# Side-chain swaps in a minibinder against an AAA domain-containing protein

Target, an AAA domain-containing protein: MNKYCDLYDVLERFVGLVKPVEFGLQLGFKDHQIIGELRSVGLHLPRQSGKTTLLSKWCSKHPDEVFIVHGSSPWLEAFKRLSNLPELPPWVSISKIRDNQPLLTDHSTLKKIKYVVVYGSSVIFSYCGLKRKDFNQWVADTFGTEIVVIHLG

Starting minibinder: GLEFLQELADAFAEAMEEAKDEARELLKEKEEQGDKELAKQVRQFLKRMDKKMVKFGEYVEKKMEEAQS

This is the structural model for those sequences.
């Protein structure tokens, strides 16, 4: 008899299926290909589908390991109000990434990050002007290739 | 050489097929539970894996052409 699975458990299972960086290195993948082809997972979640609740749970289960990429201040402000997290994870807007602006987050904090969560991924990439290839390269440059990218679209 | 590239490509394809089998088992689980939304997420995951396999095949073809040039 299977135990109850919810959206969080499904996401954990998807993250568990990412491939080791070693496959990419052996096949001659560039860093952005390692991120995009091997180490990215996603959920296609419509508005009011529990994205905020899912992200809050992911952050509580992976303390100090989550970095948030978002497309708009209203979404981030809603997350701040609703999350009940003792501290918010570090974050950046996609426009700062597109415009190559330096992060305010210190390096010691960045080194702990294992998951980059793109909140509203399908929406923000439709309008921001940053190609997914360039986003994936930015992830590799900022966090290394061992990172897992989670798209909450 | 081409033989080494082929061995690596086969190992990657095998690893991807194993991951698809795990996802197919998860899909059956969610369908049996009647969880239509979670089953949809798993079907979309499988579709994305299929797209990655096609893209991988194109990558390997390109690498083999480059090695023969």
């Amino acid at each position: 008899m299977n135990k109850y699975c919810d959206l969080y458990d499904v996401l954990e299972r998807f993250v568990g299926l990412v491939k080791p960086v070693e496959f990419g290195l052996q096949l001659g993948f560039k860093d952005h290909q390692i991120i995009g082809e091997l180490r990215s997972v996603g959920l296609h979640l419509p508005r009011q589908s529990g994205k905020t609740t899912l992200l809050s749970k992911w952050c509580s289960k992976h303390p100090d390991e989550v970095f948030i990429v978002h497309g708009s201040s209203p979404w981030l402000e809603a997350f701040k109000r609703l999350s009940n997290l003792p501290e918010l994870p570090p974050w950046v807007s996609i426009s700062k990434i597109r415009d190559n602006q330096p992060l305010l987050t210190d390096h010691s904090t960045l080194k702990k990050i294992k998951y980059v969560v793109v909140y509203g991924s399908s929406v923000i990439f439709s309008y921001c002007g940053l190609k997914r290839k360039d986003f994936n390269q930015w992830v590799a440059d900022t966090f290394g290739t061992e990172i897992v990218v989670i798209h909450l679209g | 050489g081409l033989e080494f590239l082929q061995e690596l490509a086969d190992a990657f394809a095998e690893a991807m097929e194993e991951a698809k089998d795990e996802a197919r088992e998860l899909l059956k689980e969610k369908e049996e539970q009647g969880d239509k939304e979670l089953a949809k997420q798993v079907r979309q995951f499988l579709k994305r894996m299929d797209k990655k396999m096609v893209k991988f095949g194109e990558y390997v073809e390109k690498k083999m052409e480059e090695a023969q040039s």

Every structure and binding outcome described here was predicted by computer, not measured.

Trial 1. The variant with Met16 to Lys, Glu22 to Asn and Glu29 to Lys in helix 1, plus Lys55 to Tyr in helix 2, was dropped, as it was predicted to bind far worse. It could not be placed reliably on the target. Met16 had rested against target Lys19, and Lys55 had formed a salt bridge with target Glu37. Bringing like charges together at the first site and removing a charge pair at the second may both have hurt.

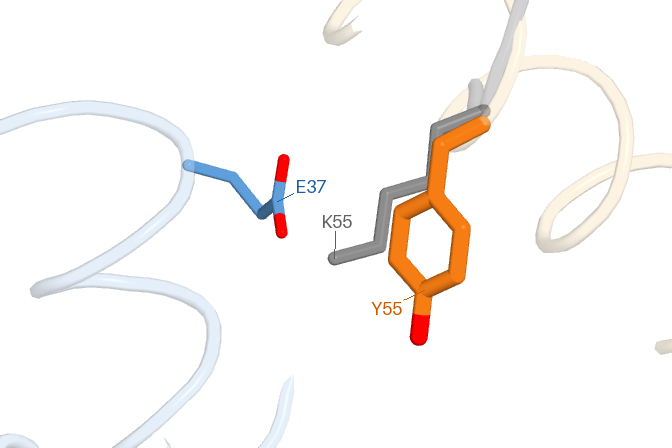
Lys55 to Tyr near target Glu37, overlaid on the earlier pose, with the old side chain gray, the new one orange and the target blue. These views use one predicted model apiece and draw its polar contacts as dashes; the text goes by what most predictions agree on, which may be fewer bonds.

Trial 2. Put simply, Ala9 to Val in helix 1, with Leu38 to Arg and Phe56 to Asp in helix 2, made the modelled binder stick far less tightly. No dependable pose emerged. Leu38 had nestled against target Asp6, Leu7 and Val10, and Phe56 against target Leu27. Charges are costly to bury, so these largely greasy sites probably suited the new residues poorly.

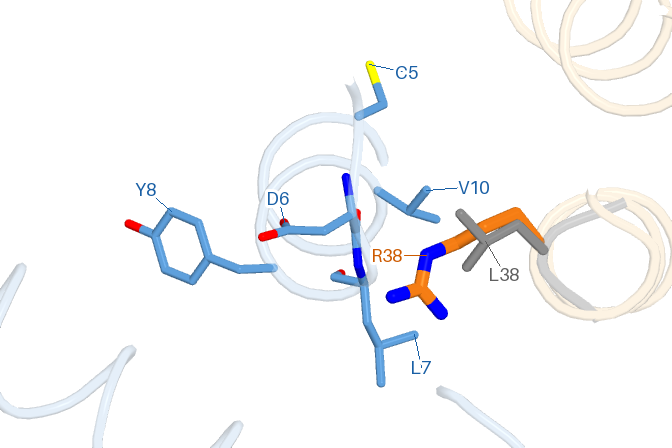
Leu38 to Arg on the earlier pose, near target Asp6, Leu7 and Val10.

Trial 3. Grafting Phe12 to Leu and Gln33 to Ala (helix 1), with Phe45 to Lys and Phe56 to Pro (helix 2), onto the running best greatly loosened its predicted grip. The binding position became uncertain. Phe12 had covered target Phe23, Leu27 and Leu38, while Phe45 had met target Phe14 and Leu17. Losing so much aromatic surface was a likely cause, and proline may also have bent helix 2.

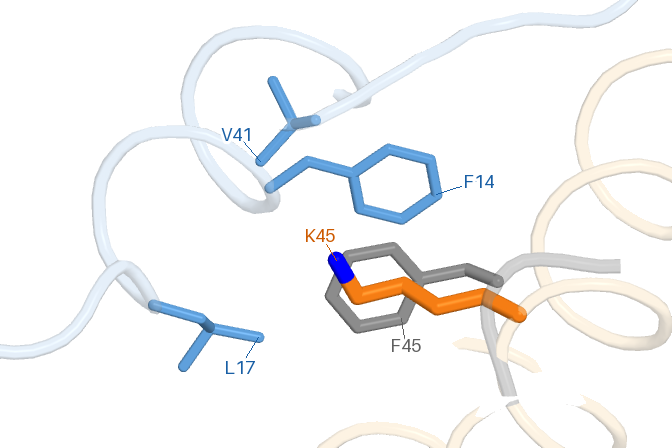
Phe45 to Lys on the earlier pose, near target Phe14, Leu17 and Val41.

Trial 4. Edited by Ala9 to Leu and Glu22 to Trp in helix 1, and Gln41 to Asn and Arg48 to Tyr in helix 2, the binder was expected to bind less strongly. Its pose was unreliable. Gln41 had hydrogen-bonded to the backbone of target His44, which the shorter asparagine might not reach. Tryptophan may also have crowded target Leu17, but no single swap could be blamed.

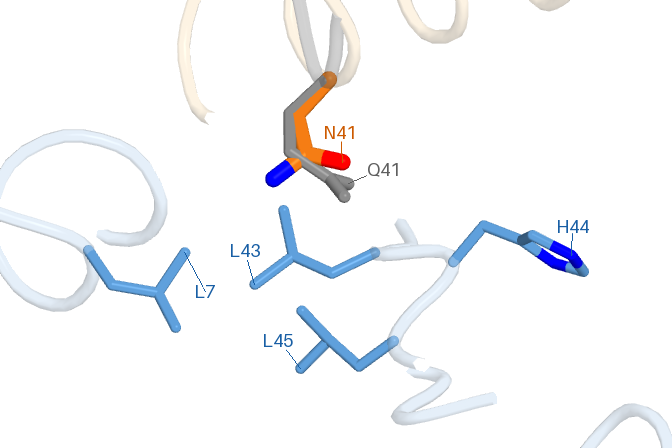
Gln41 to Asn on the earlier pose, near target Leu43, His44 and Leu45.

Trial 5. Ala19 to Ser in helix 1, with Tyr59 to Lys and Lys63 to Arg in helix 2, yielded a binder predicted to grip far more firmly than the running best. Ser19 stayed against target Leu17 and added a hydrogen bond to target Lys19. Lys59 still touched target Phe29 but gave up tyrosine's bonds to the backbone of target Leu27 and Gly28. Arg63 now bonded to that Leu27 backbone, and binder Val60 met its side chain. The new polar anchors plausibly helped, and all three swaps were carried forward.

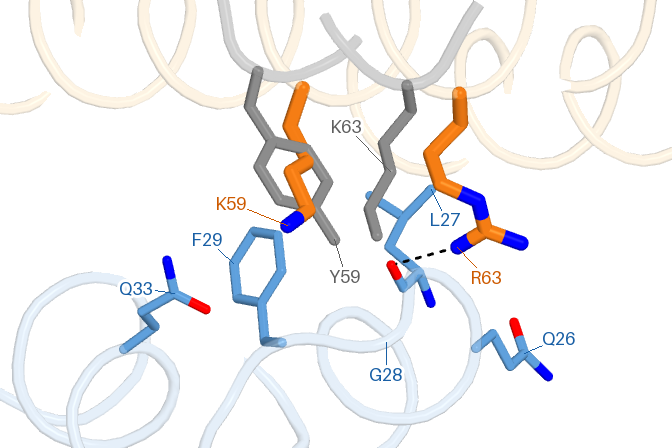
Tyr59 to Lys and Lys63 to Arg near target Leu27, Gly28 and Phe29.

Trial 6. For the variant with Phe12 to Gln and Lys30 to Ala (helix 1), plus Phe45 to Ile and Phe56 to Tyr (helix 2), expected binding was far weaker than the running best's. No trustworthy pose was found. Polar glutamine may have been a poor partner for target Phe23, and isoleucine too small to span target Phe14 and Leu17. Either could have masked the other swaps' effects.

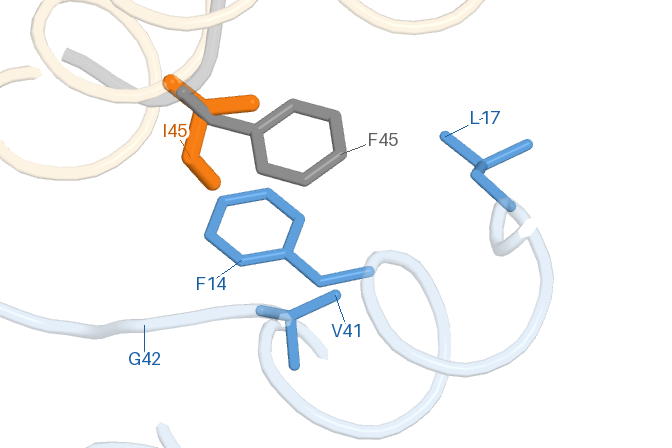
Phe45 to Ile on the earlier pose, near target Phe14, Leu17 and Val41.

Trial 7. The Gln33 to Glu variant showed no real gain or loss in predicted binding, and the running best stayed. Neither side chain at this helix 1 position made lasting contact with the target, which probably explained why the added charge mattered so little.

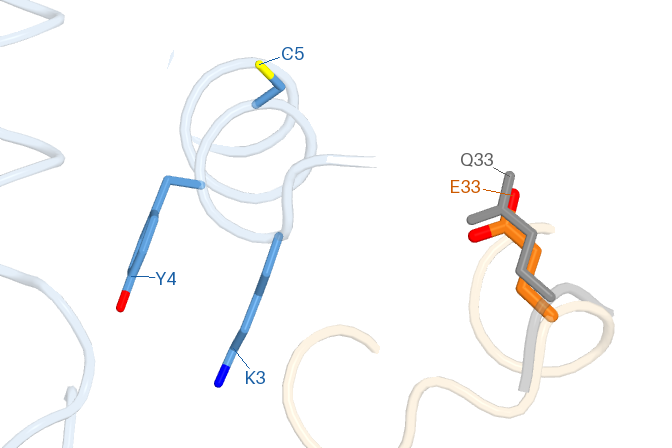
Gln33 to Glu with target Lys3, Tyr4 and Cys5.

Trial 8. In short, Glu29 to Asn in helix 1 and Arg63 to Leu in helix 2 made the binder stick far less tightly in the prediction. Neutral Asn29 lost glutamate's salt bridge with target Arg13. Leu63 only grazed target Leu27, and its side chain could not hydrogen-bond to the backbone there. Both losses probably counted, though their shares were unknown.

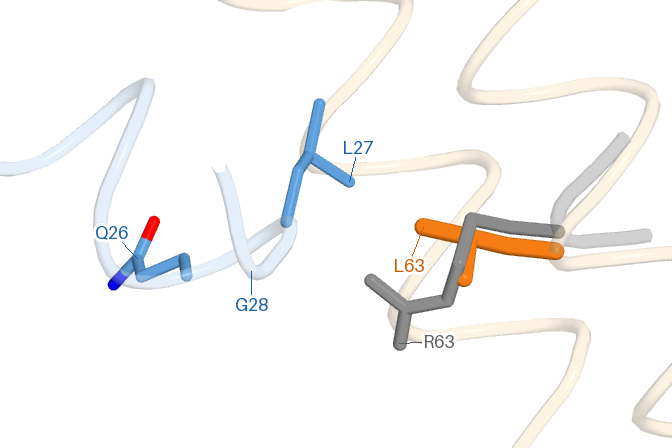
Arg63 to Leu near target Gln26, Leu27 and Gly28.

Trial 9. Adding Phe4 to Met (helix 1), with Leu38 to Phe and Arg63 to Ala (helix 2), to the running best sharply loosened its computed grip. The pose was uncertain. Phe4 had leaned on target Gln26, and Arg63 had bonded to the backbone of target Leu27, which alanine's methyl group cannot do. A rigid ring at position 38 may also have fitted badly against target Leu7 and Val10.

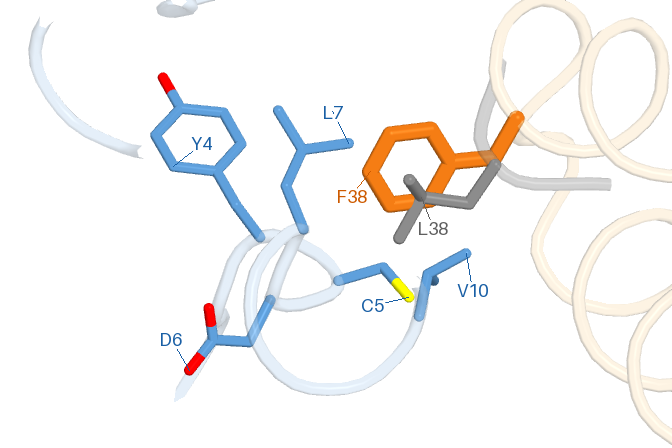
Leu38 to Phe near target Asp6, Leu7 and Val10.

Trial 10. With Asp35 to Leu in the loop between its helices, the binder was predicted to bind more strongly. Aspartate had made no lasting contact, whereas leucine touched target Met1, and binder Lys30 gained a salt bridge with target Asp6. Removing a negative charge near that acidic residue may have helped as much as adding a greasy surface. Leu35 joined the running best.

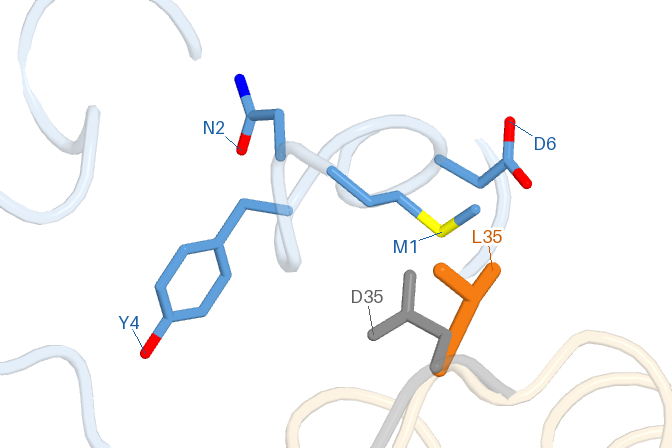
Asp35 to Leu near target Met1, Tyr4 and Asp6.

Trial 11. Phe45 to Tyr and Lys52 to Arg, both in helix 2, gave a binder modelled to grip far less firmly than the running best. Tyr45 still met target Phe14 and Leu17, and Arg52 added a backbone bond to target Glu37 while keeping the one to target Ser40. These contacts did not explain the drop. Tyrosine's hydroxyl may have been unwelcome in a nonpolar site, and elsewhere binder Lys30 lost its bridge to target Asp6.

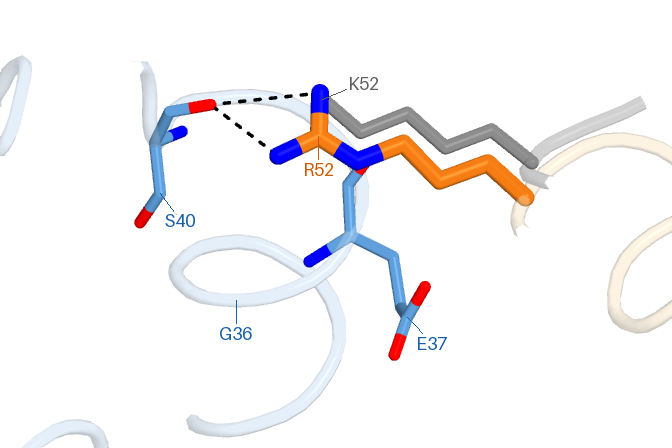
Lys52 to Arg near target Gly36, Glu37 and Ser40.

Trial 12. For the Lys59 to Trp variant, expected binding was weaker than the running best's. The large ring in helix 2 touched target Leu27 as well as Phe29. However, binder Phe4 left target Gln26, and binder Leu8 left target Phe23 and Leu27. Despite some new contacts elsewhere, the bulk seemed to displace the start of helix 1.

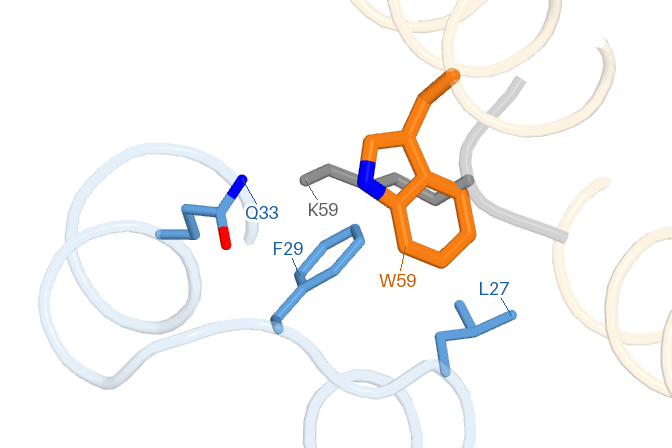
Lys59 to Trp near target Leu27, Phe29 and Gln33.

Trial 13. The Met16 to Tyr variant was dropped, with far worse predicted binding. Methionine in helix 1 had lain against target Lys19, but tyrosine scarcely reached it, and binder Phe56 lost touch with target Phe23. A flexible nonpolar chain probably followed the lysine's shape better than a stiff ring could.

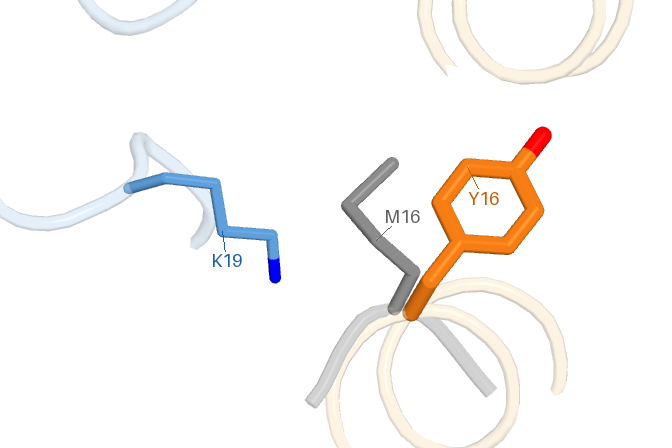
Met16 to Tyr beside target Lys19.

Trial 14. Simply put, Ser19 to Pro, Leu26 to Tyr and Glu29 to Asp (helix 1), with Val60 to Glu (helix 2), left the modelled binder sticking far less tightly. It had no reliable pose. Proline removed the hydroxyl that had bonded to target Lys19 and could have kinked the helix. Asp29 had less reach toward target Arg13, and Glu60 put a charge where valine had met target Leu27. Any of these might have contributed.

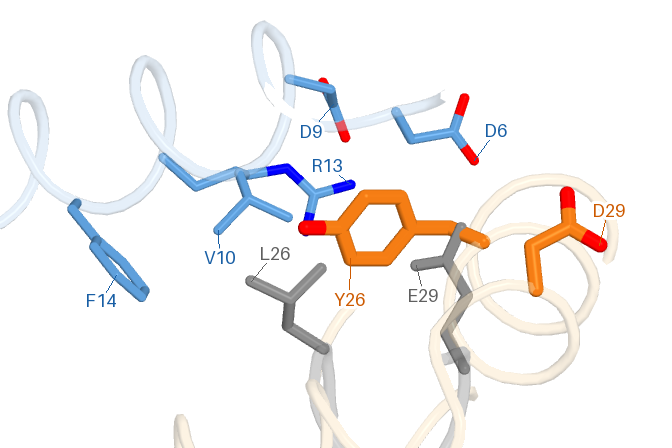
Leu26 to Tyr and Glu29 to Asp on the earlier pose, near target Val10 and Arg13.

Trial 15. Grafting Lys55 to Arg and Phe56 to Tyr onto helix 2 of the running best improved its predicted grip. Arg55 kept the salt bridge with target Glu37 and also lay against it. Tyr56 retained the ring contacts with target Phe23, Leu27 and Phe29 while adding a hydrogen bond to the Phe23 backbone. Here the hydroxyl had a partner, suggesting that the other swaps had caused the loss in trial 6. Both swaps were carried forward.

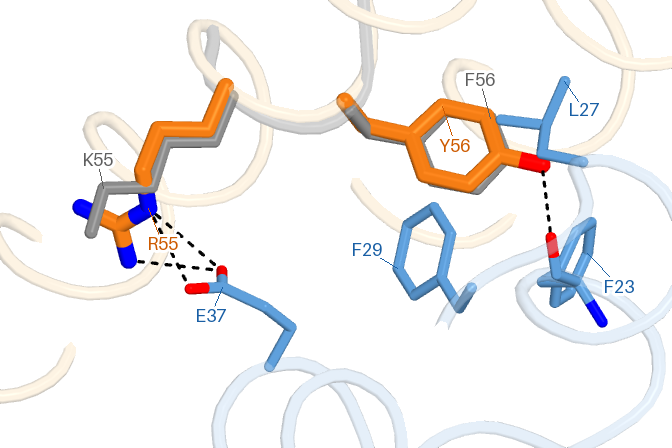
Phe56 to Tyr and Lys55 to Arg near target Phe23, Leu27, Phe29 and Glu37.

Trial 16. Edited by Leu26 to Met in helix 1 and Arg48 to Gln in helix 2, the binder was expected to bind about as strongly. Met26 extended leucine's contacts with target Val10 and Arg13 to Phe14, and neither residue at position 48 engaged the target steadily. Binder Lys30, however, lost target Asp6 and sat near the like charge of target Arg13, perhaps cancelling any gain. Neither swap was kept.

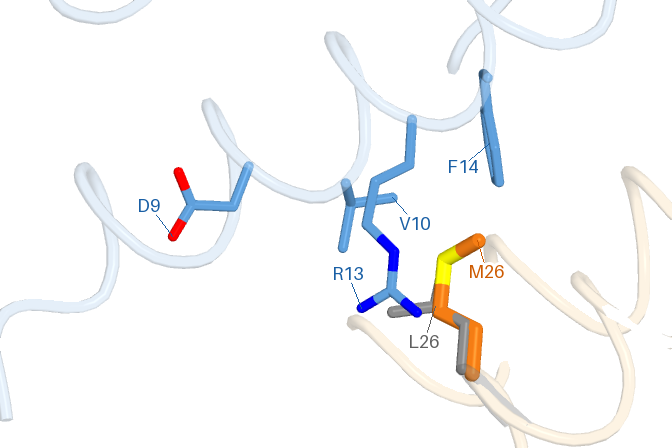
Leu26 to Met near target Val10, Arg13 and Phe14.

Trial 17. Leu8 to Val and Gln33 to Ile in helix 1, with Arg55 to Asn in helix 2, yielded a binder predicted to grip far less firmly than the running best. The shorter Val8 kept target Gln26 and Leu27 but no longer reached Phe23, and neutral Asn55 lost the salt bridge with target Glu37. These losses probably mattered more than Ile33, which made no lasting contact.

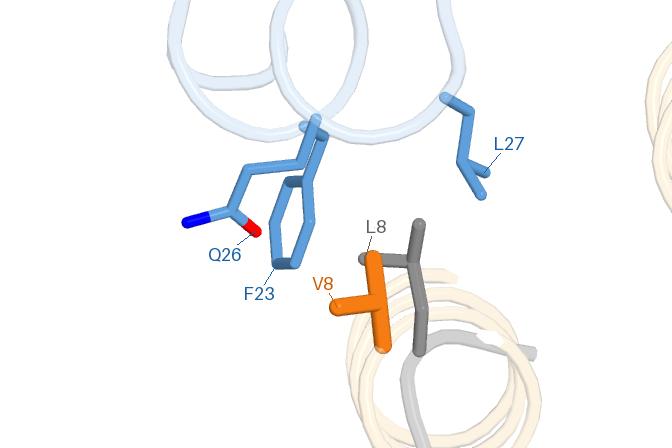
Leu8 to Val near target Phe23, Gln26 and Leu27.

Trial 18. For the variant with Leu26 to Arg (helix 1), Leu35 to Arg (loop), and Leu38 to Ala and Arg55 to Ser (helix 2), expected binding was far weaker than the running best's. Its placement was uncertain. Arg26 may have repelled target Arg13, Ala38 probably left a gap by target Leu7 and Val10, and Ser55 offered no charge to target Glu37.

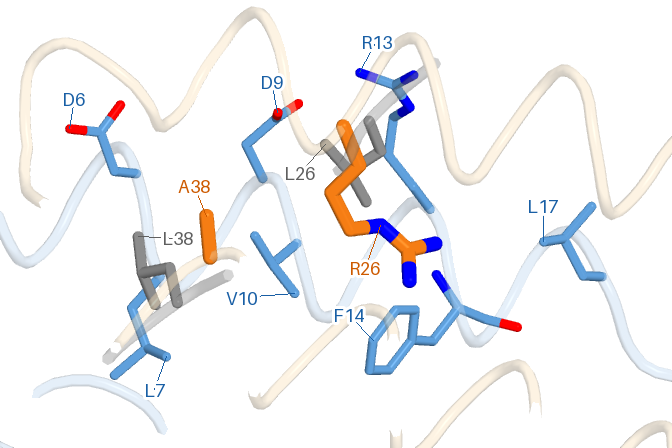
Leu38 to Ala and Leu26 to Arg on the earlier pose, near target Leu7, Val10 and Arg13.

Trial 19. The variant with Phe12 to Tyr in helix 1, and Glu37 to Met, Arg48 to Gln and Lys52 to Arg in helix 2, was a keeper, predicted to bind better. Tyr12 kept target Phe23 but lost target Leu38, and Gln48 only brushed target Ser40. Met37 found a nonpolar partner in target Leu45, where glutamate had merely grazed the neighbouring residues. Arg52 bonded to the backbone of target Gly36 as well as Ser40, making Tyr45 the likelier culprit in trial 11. All four swaps were retained, with none individually credited.

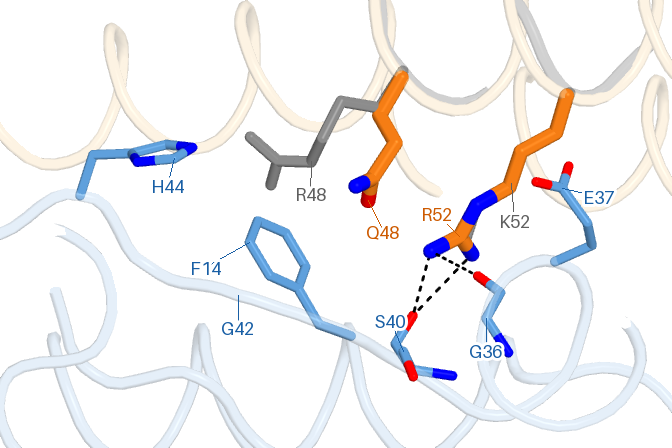
Lys52 to Arg and Arg48 to Gln near target Gly36, Glu37 and Ser40.

The best design combined the swaps from trials 5, 10, 15 and 19. It had a confidently modelled interface and was predicted to bind far better than the start.

Final minibinder: GLEFLQELADAYAEAMEESKDEARELLKEKEEQGLKMLAKQVRQFLKQMDKRMVRYGEKVEKRMEEAQS

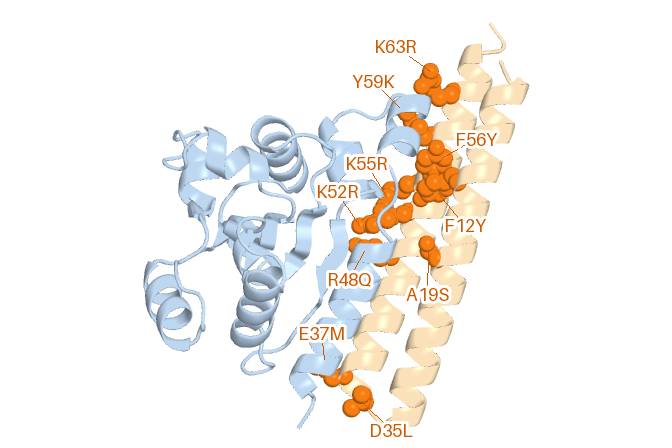
The final complex, with the target pale blue, the binder pale orange and side chains that differ from the start as orange spheres.

Against this target, the predictions favored well-fitted hydrophobic side chains: binder Leu38 against target Leu7 and Val10, Phe45 against target Phe14 and Leu17, and Leu8, Tyr12, Tyr56 and Val60 over the patch formed by target Phe23, Leu27 and Phe29. Flexible Met16 suited target Lys19, and leucine outdid aspartate at loop position 35.

Around these, they favored complementary charges, with binder Glu29 facing target Arg13, Lys30 facing target Asp6 and Arg55 facing target Glu37. Binder Ser19 hydrogen-bonded to target Lys19, while Gln41, Arg52, Tyr56 and Arg63 bonded to the target's backbone.

The clearest things to avoid were tyrosine at binder position 16 and tryptophan at 59, each tested alone. Combined swaps also argued, less directly, against replacing Leu38 or Phe45, burying charges in greasy sites, putting proline in a helix, or removing the long, positive side chains at 55 and 63.